# Editing a nanobody against a Colossusvirus tail protein

The surface that the nanobody covered on the Colossusvirus tail protein consisted mostly of strands, bordered by loops and a stretch of helix. It offered exposed backbone for hydrogen bonding among charged, polar and hydrophobic side chains. Every structure and binding effect described here was computed, not measured.

Target sequence: MPHSLDAIANRVRMADPNLLHLSLEADLLHTLLLQSEWPPEWHHVTRFNPLDRLESAISLIERFFPGWDFGVQYRFDDKTDEKYASAVLSTPNGSTVYSEEVRGGCIAMPKATCLVLLRGLKDQLSHAA

Starting nanobody: QVQLVESGGGLVQAGGSLRLSCAASGRSFSVYMMGWFRQAPGKERESVAAINPGGSSTHYADSVKGRFTISRDNSKNTVYLQMNSLKPEDTAVYYCAAARGGRLLDLESYDYWGQGTQVTVSS

The two are predicted to dock like this:
């Protein structure tokens, strides 16, 4: 049974980036396949695991948001002694923007990327205008 | 979640200036896009200005371009609206708003709202 974008985003946010989440990977991809046809260029990847590999996560950004600006980075918060991964997705003129931030430095970059993708998709699909 | 509190409103003569502030509580202020909106009596709430999470991109309603400037200080969890060359038509309750994403000048994109601060511009 496919999950709503909200439900899958909550599961992704709760996932520990240091662990392998095969069931969640499958559910995420199944949910995304309901939104679009599977692009042929993904046949060049022997494995496609966007929660674990940044290249896979970025491929989803390019598939669903072609022509948008995308950045992912990590930062250190010296007040809390914690590392964060941050992802930003925006139109080139900046009129629409999505942002996500999660704990976990560079190993969490795929997670941040998937979350900003899901936020962008949810907003685009629910947009009334 | 984030709580927003506006301040800096008041009575000002036409042609004058006013600076509004919006203090945000909570963590992760830097991930929020922020906007200023206003509502005059008997009118619908309208966009005024918006700024992206990093502060590098600002957007304005046509009626305030060149007169108003939005800015943010992520170290202080604060967004500002500098209002210059004020006109009686600028009289309204001004609201600060925040969201993790959407169209910056679209009030329906915003999830969190302040209580508002009154700005009155006298002729």
């Amino acid at each position: 049974m496919p999950h709503s974008l909200d439900a899958i985003a909550n599961r992704v946010r709760m996932a520990d980036p240091n662990l392998l989440h095969l069931s969640l990977e499958a559910d995420l991809l199944h949910t995304l396949l309901l939104q679009s046809e599977w692009p042929p260029e993904w046949h060049h990847v022997t494995r496609f695991n966007p929660l674990d590999r940044l290249e896979s996560a970025i491929s989803l950004i390019e598939r669903f948001f072609p022509g948008w600006d995308f950045g992912v980075q990590y930062r250190f918060d010296d007040k809390t002694d914690e590392k964060y991964a941050s992802a930003v997705l925006s139109t080139p003129n900046g009129s629409t923007v999505y942002s996500e931030e999660v704990r976990g430095g560079c190993i969490a970059m795929p997670k941040a990327t998937c979350l900003v993708l899901l936020r962008g998709l949810k907003d685009q699909l629910s947009h009334a205008a | 979640q984030v709580q927003l509190v506006e301040s800096g409103g008041g009575l000002v003569q036409a042609g004058g200036s006013l600076r509004l502030s919006c203090a945000a509580s909570g963590r992760s202020f830097s991930v929020y896009m922020m906007g200023w909106f206003r509502q005059a009596p008997g009118k619908e709430r309208e966009s005024v200005a918006a700024i992206n999470p990093g502060g590098s991109s600002t957007h304005y309603a046509d009626s305030v371009k060149g007169r108003f400037t939005i800015s943010r200080d992520n170290s202080k969890n604060t967004v500002y609206l500098q209002m210059n060359s004020l006109k009686p038509e600028d009289t309204a309750v001004y609201y600060c708003a925040a969201a993790r994403g959407g169209r910056l000048l679209d009030l329906e994109s915003y999830d969190y709202w302040g209580q508002g601060t009154q700005v009155t511009v006298s002729s």

Numbering runs sequentially along each chain, without an antibody scheme. At the start, the binder's CDR3 loop paired backbone to backbone with the target: binder R100, G102 and L104 bonded to target S99, V97 and S95, respectively. In CDR1, S28 and V31 met target E101. In CDR2, P53 rested on target V97, and H59 on target G94 and S95. Each step edited the best design so far, called the working design.

## Step 1: S57N and G101S

S57N and G101S were evaluated, and this binder was predicted to bind far more weakly than the start. Binder S57 had only grazed target N93 and G94, as binder G101 had target V97 and Y98. The variant could not be placed reliably, so contacts did not explain the loss. Neither edit was kept.

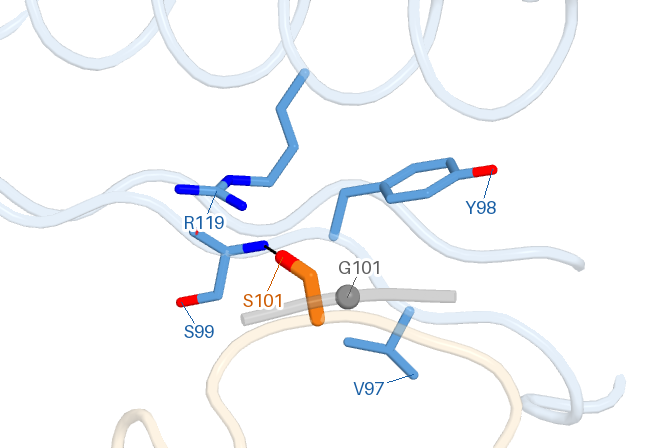
G101S near target V97, Y98, S99 and R119, with the old side chain gray, the new one orange and target residues blue. Only one of the repeated predictions is pictured each time, with dashes for its possible hydrogen bonds; the discussion ignores those that don't recur across predictions.

## Step 2: S30Y, V31L, N52T and G101S

A quick pass on S30Y, V31L, N52T and G101S predicted stronger binding, and the variant became the working design.

Binder S30 had only brushed target E101, whereas Y30 lay against target R75 and hydrogen-bonded to S86. Binder L31 kept valine's contact with target E101, added packing on S86, and met S99 through a backbone hydrogen bond. Binder T52 touched target G94 and V97, where asparagine had made no lasting contact. Binder S101 settled against target Y98 and R119 and bonded to the S99 backbone.

Elsewhere, binder R27 gained target Y84 and E101, and binder S57 bonded to target N93. Binder M33 left target V97, while binder R100 lost both a salt bridge to target E100 and an unfavorable approach to R13. Fuller packing and added hydrogen bonds probably helped, but no edit could be credited alone.

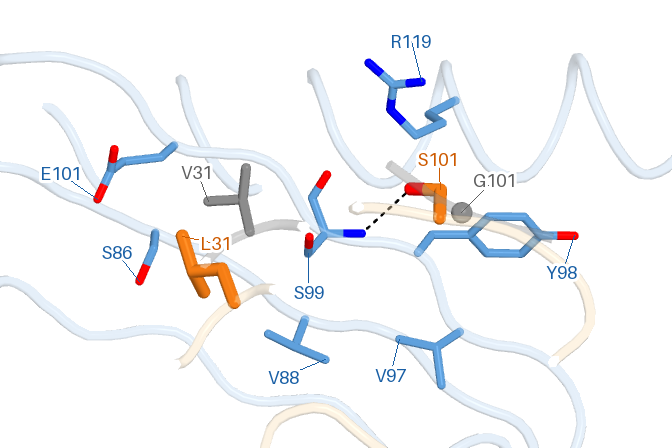
V31L and G101S with target S86, Y98, S99, E101 and R119.

## Step 3: L31K, T52I, G102L and R103K

L31K, T52I, G102L and R103K were flagged for a large predicted affinity loss and discarded. No dependable binding arrangement emerged. Binder R103 had touched target T96, formed a salt bridge with D123 and hydrogen-bonded to H127. Lysine kept the charge but lacked arginine's broad bonding group, though any of the edits could have been responsible.

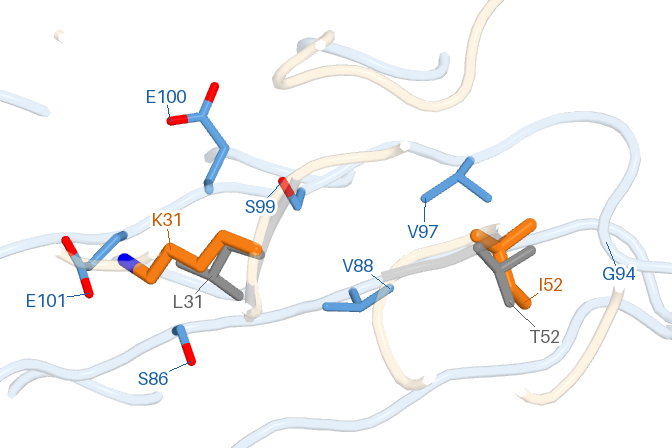
L31K and T52I laid onto the earlier pose, near target S86, G94, V97 and E101.

## Step 4: R27L and G102T

On evaluation, R27L with G102T was predicted to bind far more weakly than the working design and was dropped. Its position on the target was uncertain. Leucine could not keep binder R27's salt bridge to target E101, and threonine may have crowded the spot where binder G102 bonded to the target V97 backbone.

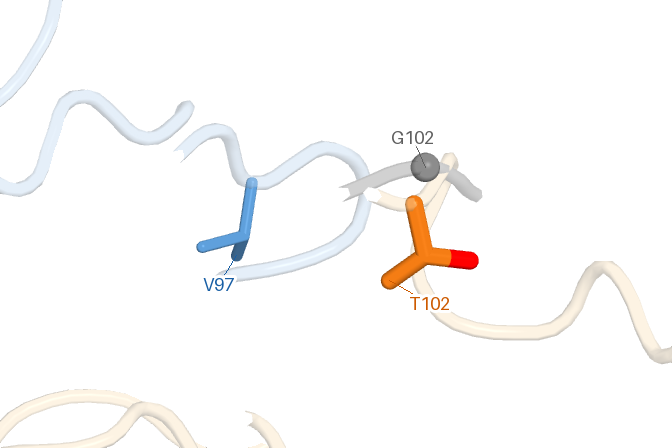
G102T beside target V97.

## Step 5: R27N, H59N, G102T and R103Y

A quick pass on R27N, H59N, G102T and R103Y predicted severe harm to binding, so the working design stood. No reliable complex was found. Besides revisiting positions 27, 102 and 103, the set replaced binder H59, which had bonded to the backbone of target N93 and G94. With every CDR altered, the cause could not be located.

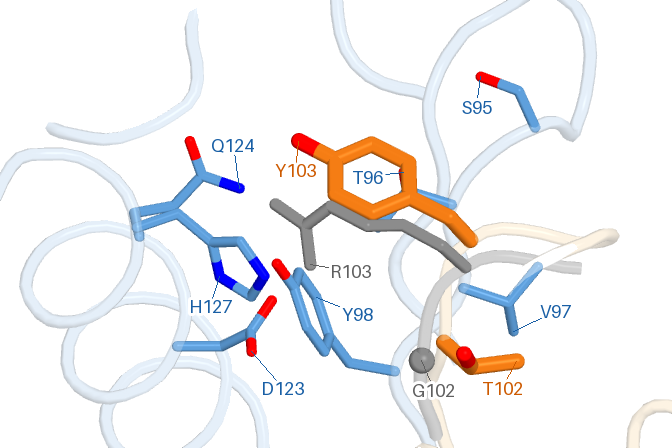
R103Y and G102T laid onto the earlier pose, near target T96, V97, D123 and H127.

## Step 6: Y30I and R103H

Y30I and R103H were flagged for a predicted affinity loss and were not kept. Binder I30 lost tyrosine's hold on target R75 and S86. Binder H103 touched and hydrogen-bonded to target T96 but no longer engaged D123 or H127. Target R75 gained a bond from binder S28, yet also lay near the like charge of binder R27. Both replacements were plausibly too short to reach the old partners.

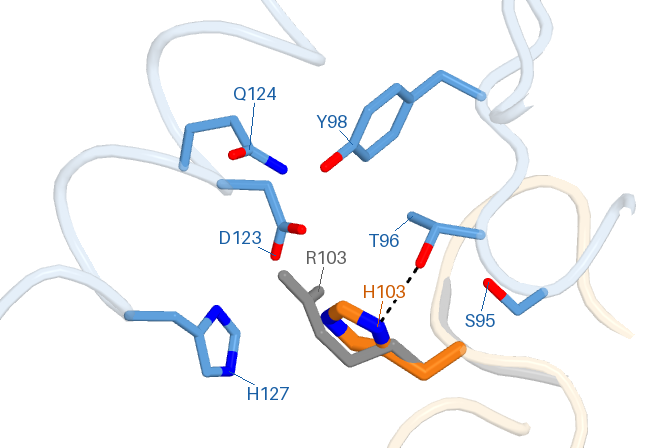
R103H with target T96, D123 and H127.

## Step 7: G54L, S101G, G102Y and D111K

G54L, S101G, G102Y and D111K were evaluated, and computed binding fell far below that of the working design. The variant had no trustworthy placement and was set aside. Binder G54 and D111 had made no stable target contact. Suspicion therefore fell on the lost serine hydroxyl and the bulky ring at binder position 102, although indirect effects remained possible.

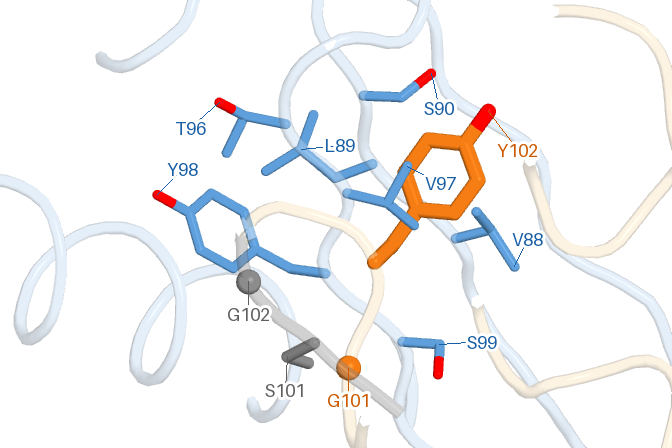
G102Y and S101G laid onto the earlier pose, near target V88, V97, Y98 and S99.

## Step 8: Y30K, L31G, R100L and R103P

In a quick pass, Y30K, L31G, R100L and R103P greatly weakened predicted binding and were rejected. The complex was unresolved. The edits removed CDR1 packing groups and the charges that had paired binder R100 with target E101 and binder R103 with target D123. Proline may also have distorted the CDR3 backbone.

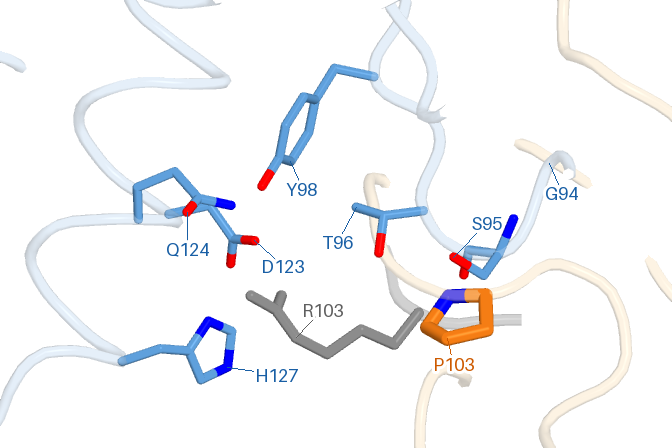
R103P with target T96, D123 and H127.

## Step 9: S56K and S57N

S56K and S57N were flagged for a predicted affinity gain, and both entered the working design. Binder S56 had lacked a steady partner, but the long, positive K56 formed a salt bridge with target D69. Binder N57 kept serine's bond to the target N93 backbone and added packing against N93 and G94. Binder R27 also gained a salt bridge to target D77. Binder H59 traded its bond to target G94 for packing on N93, and binder S101 left target R119.

Either edit could have supplied the gain. The working design now held both S57N and G101S, the pair that had fared poorly in step 1, which suggested that their value depended on the surrounding residues.

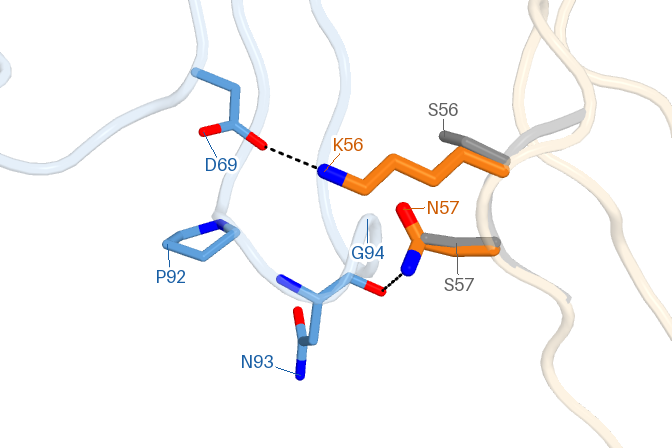
S57N and S56K with target D69, P92, N93 and G94.

## Step 10: L31D and S101T

Once evaluated, L31D with S101T was predicted to bind far more weakly and was discarded. Binder D31 hydrogen-bonded to target S86 but put a negative charge beside target E101, where leucine had packed. Binder T101 touched target Y98 and R119 but lost the bond to the S99 backbone. Binder R27 and Y30 also lost their links to target D77 and S86, respectively. Charge repulsion was a likely contributor, though it was not isolated.

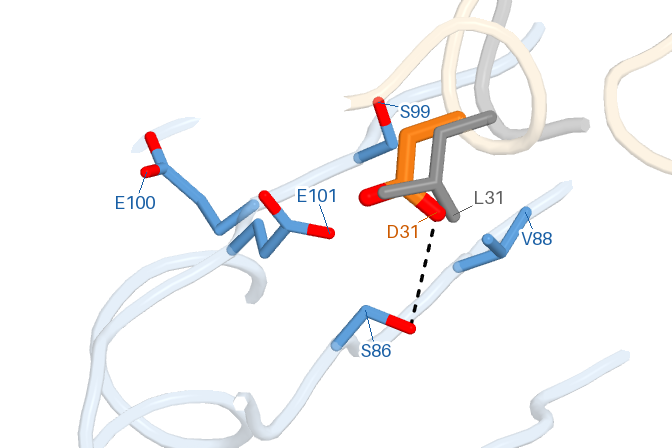
L31D with target S86, S99 and E101.

## Step 11: T52E, N57D, S101R and R103Y

A quick pass on T52E, N57D, S101R and R103Y predicted much poorer binding, and none was retained. No convincing fit appeared. Binder T52 and N57 had both lain against target G94, where acidic replacements might have been costly to bury. Arginine may also have been too large for binder S101's place beside target Y98.

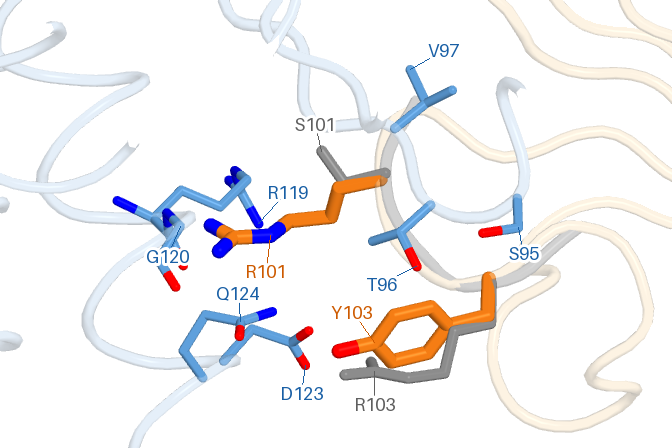
S101R and R103Y laid onto the earlier pose, near target T96, R119 and D123.

## Step 12: Y30F, N57R, S101G and L104Y

Y30F, N57R, S101G and L104Y drew a flag for a steep drop in computed affinity and were left behind. The binder could not be positioned with confidence. It lacked the hydroxyls that had bonded to target S86 and S99. Tyrosine may also have fitted poorly where binder L104 had rested on target V97.

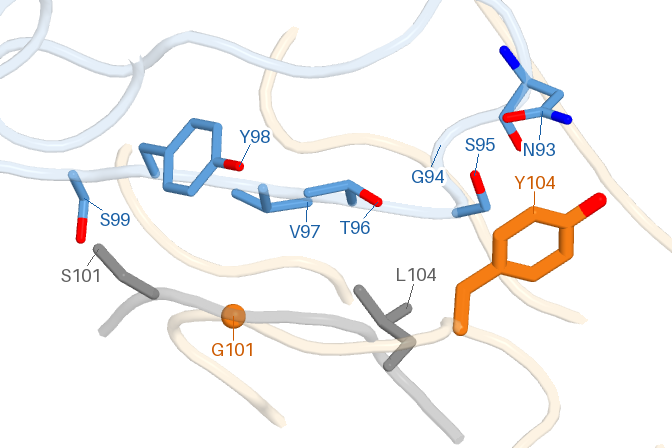
L104Y and S101G with target S95, V97, Y98 and S99.

## Step 13: R27V and G102M

R27V and G102M were evaluated, and the binder was expected to bind far more weakly than the working design, which stood. No reliable placement emerged. Valine could not replace binder R27's salt bridges to target D77 and E101, and methionine may have obstructed backbone pairing with target V97. As in step 4, these explanations could not be separated.

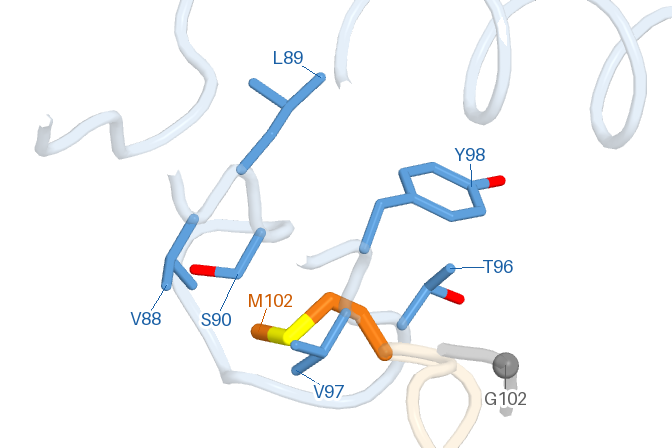
G102M laid onto the earlier pose, near target V88, T96 and V97.

## Step 14: R100W and S101R

A quick pass on R100W and S101R showed a large loss of modelled binding, and both were dropped. The bound arrangement was uncertain. Binder R100 and S101 had both hydrogen-bonded to target S99. Added bulk could have pushed this segment off the strand, and tryptophan could not keep the salt bridge to target E101.

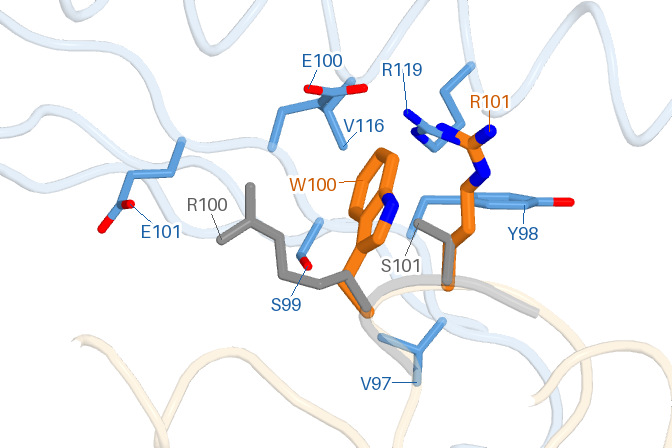
R100W and S101R laid onto the earlier pose, near target Y98, S99, E101 and R119.

## Step 15: S28A, L31K, S101A and R103V

S28A, L31K, S101A and R103V were flagged for much lower predicted affinity and rejected. With no credible complex, only the old contacts offered clues. Binder S28, S101 and R103 had supplied polar groups to target E101, S99 and D123, respectively. Any attraction between binder K31 and target E101 apparently did not make up for the other changes.

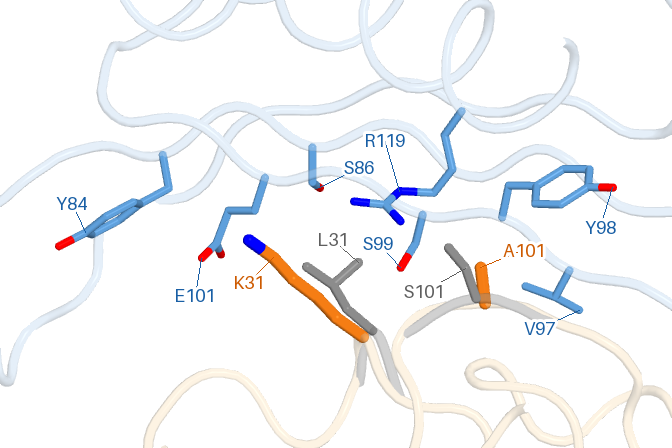
L31K and S101A laid onto the earlier pose, near target S86, Y98, S99 and E101.

## Step 16: R27K and G102F

Evaluation of R27K with G102F predicted far weaker binding, leaving the working design unchanged. The variant found no dependable position. Because lysine preserved the charge at binder position 27, crowding by phenylalanine near target V97 was the more tempting explanation, although lysine need not have reproduced arginine's contacts.

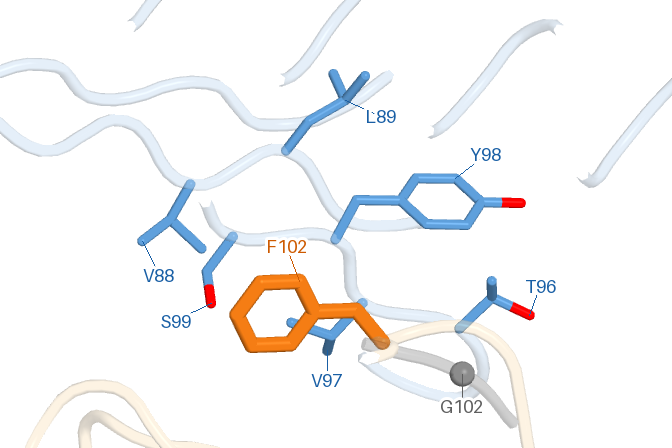
G102F laid onto the earlier pose, near target V88, V97 and Y98.

## Step 17: S28T, Y30F, N57R and S101G

On a quick pass, S28T, Y30F, N57R and S101G sharply reduced predicted binding and were not carried forward. Binder T28 only skimmed target E101. Binder F30 stayed against target R75 without the bond to S86, and binder G101 lost the bond to target S99. Binder R57 kept its packing but shifted its hydrogen bond from target N93 to P92.

Binder K56 also lost target D69, while binder R100 switched from target E101 to E100, near the like charge of target R119. Even modest edits seemed able, together, to unravel a polar network.

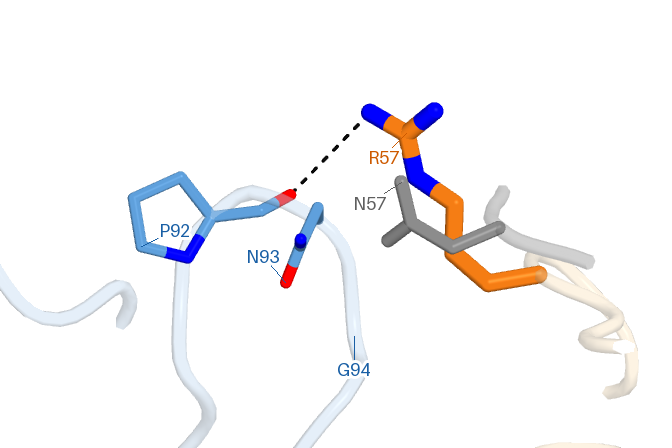
N57R with target P92, N93 and G94.

## Step 18: S101G and G102N

S101G and G102N were flagged for a large computed affinity loss and discarded. No secure placement was found. Binder position 101 lost the side chain that had met target Y98 and S99, and asparagine may have hindered the close approach to target V97.

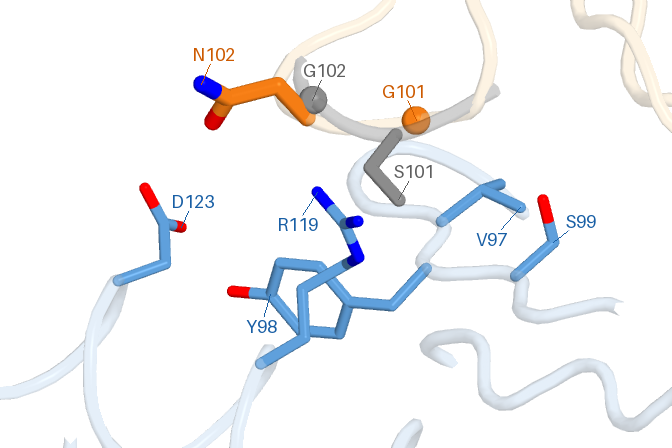
G102N and S101G with target V97, Y98, S99 and R119.

## The resulting design

The best design overall came from step 9 and carried S30Y, V31L, N52T, S56K, S57N and G101S. It was predicted to bind far better than the start, with moderate confidence in its modelled interface.

Final nanobody: QVQLVESGGGLVQAGGSLRLSCAASGRSFYLYMMGWFRQAPGKERESVAAITPGGKNTHYADSVKGRFTISRDNSKNTVYLQMNSLKPEDTAVYYCAAARSGRLLDLESYDYWGQGTQVTVSS

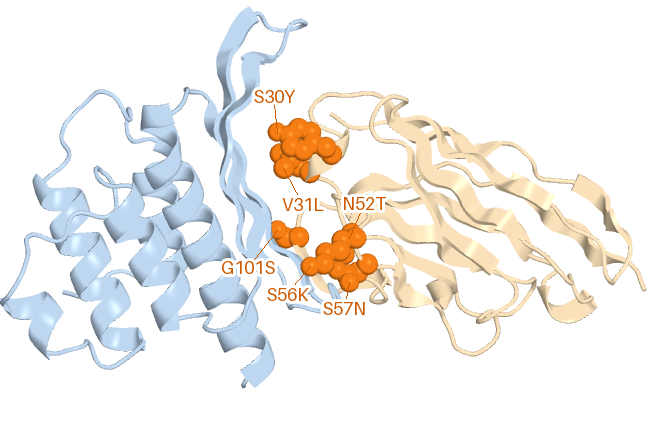
The whole final complex, with the target pale blue, the binder pale orange and side chains that differ from the start as orange spheres.

## What this target wants from a binder

The predictions favored a CDR3 whose backbone, at positions 100, 102 and 104, paired with target S99, V97 and S95. Along it, they favored arginine at 100 for target E101, a small hydroxyl-bearing serine at 101, glycine at 102, arginine at 103 for target D123 and H127, and leucine at 104 against target V97. Every variant that replaced binder G102 fared far worse, though each also carried other edits.

In CDR1, the favored residues were R27 for acidic target D77 and E101, S28 as a hydrogen-bond partner, Y30 for its ring and hydroxyl, and L31 for uncharged packing. In CDR2, T52, N57 and H59 fitted against the target loop around G94, P53 covered target V97, and positive K56 reached target D69. These preferences all came from combinations of edits.

The predictions argued against bulk at binder positions 101 and 102, a charge at 31, shorter replacements for the interface arginines, and removal of the hydroxyls at 30 and 101.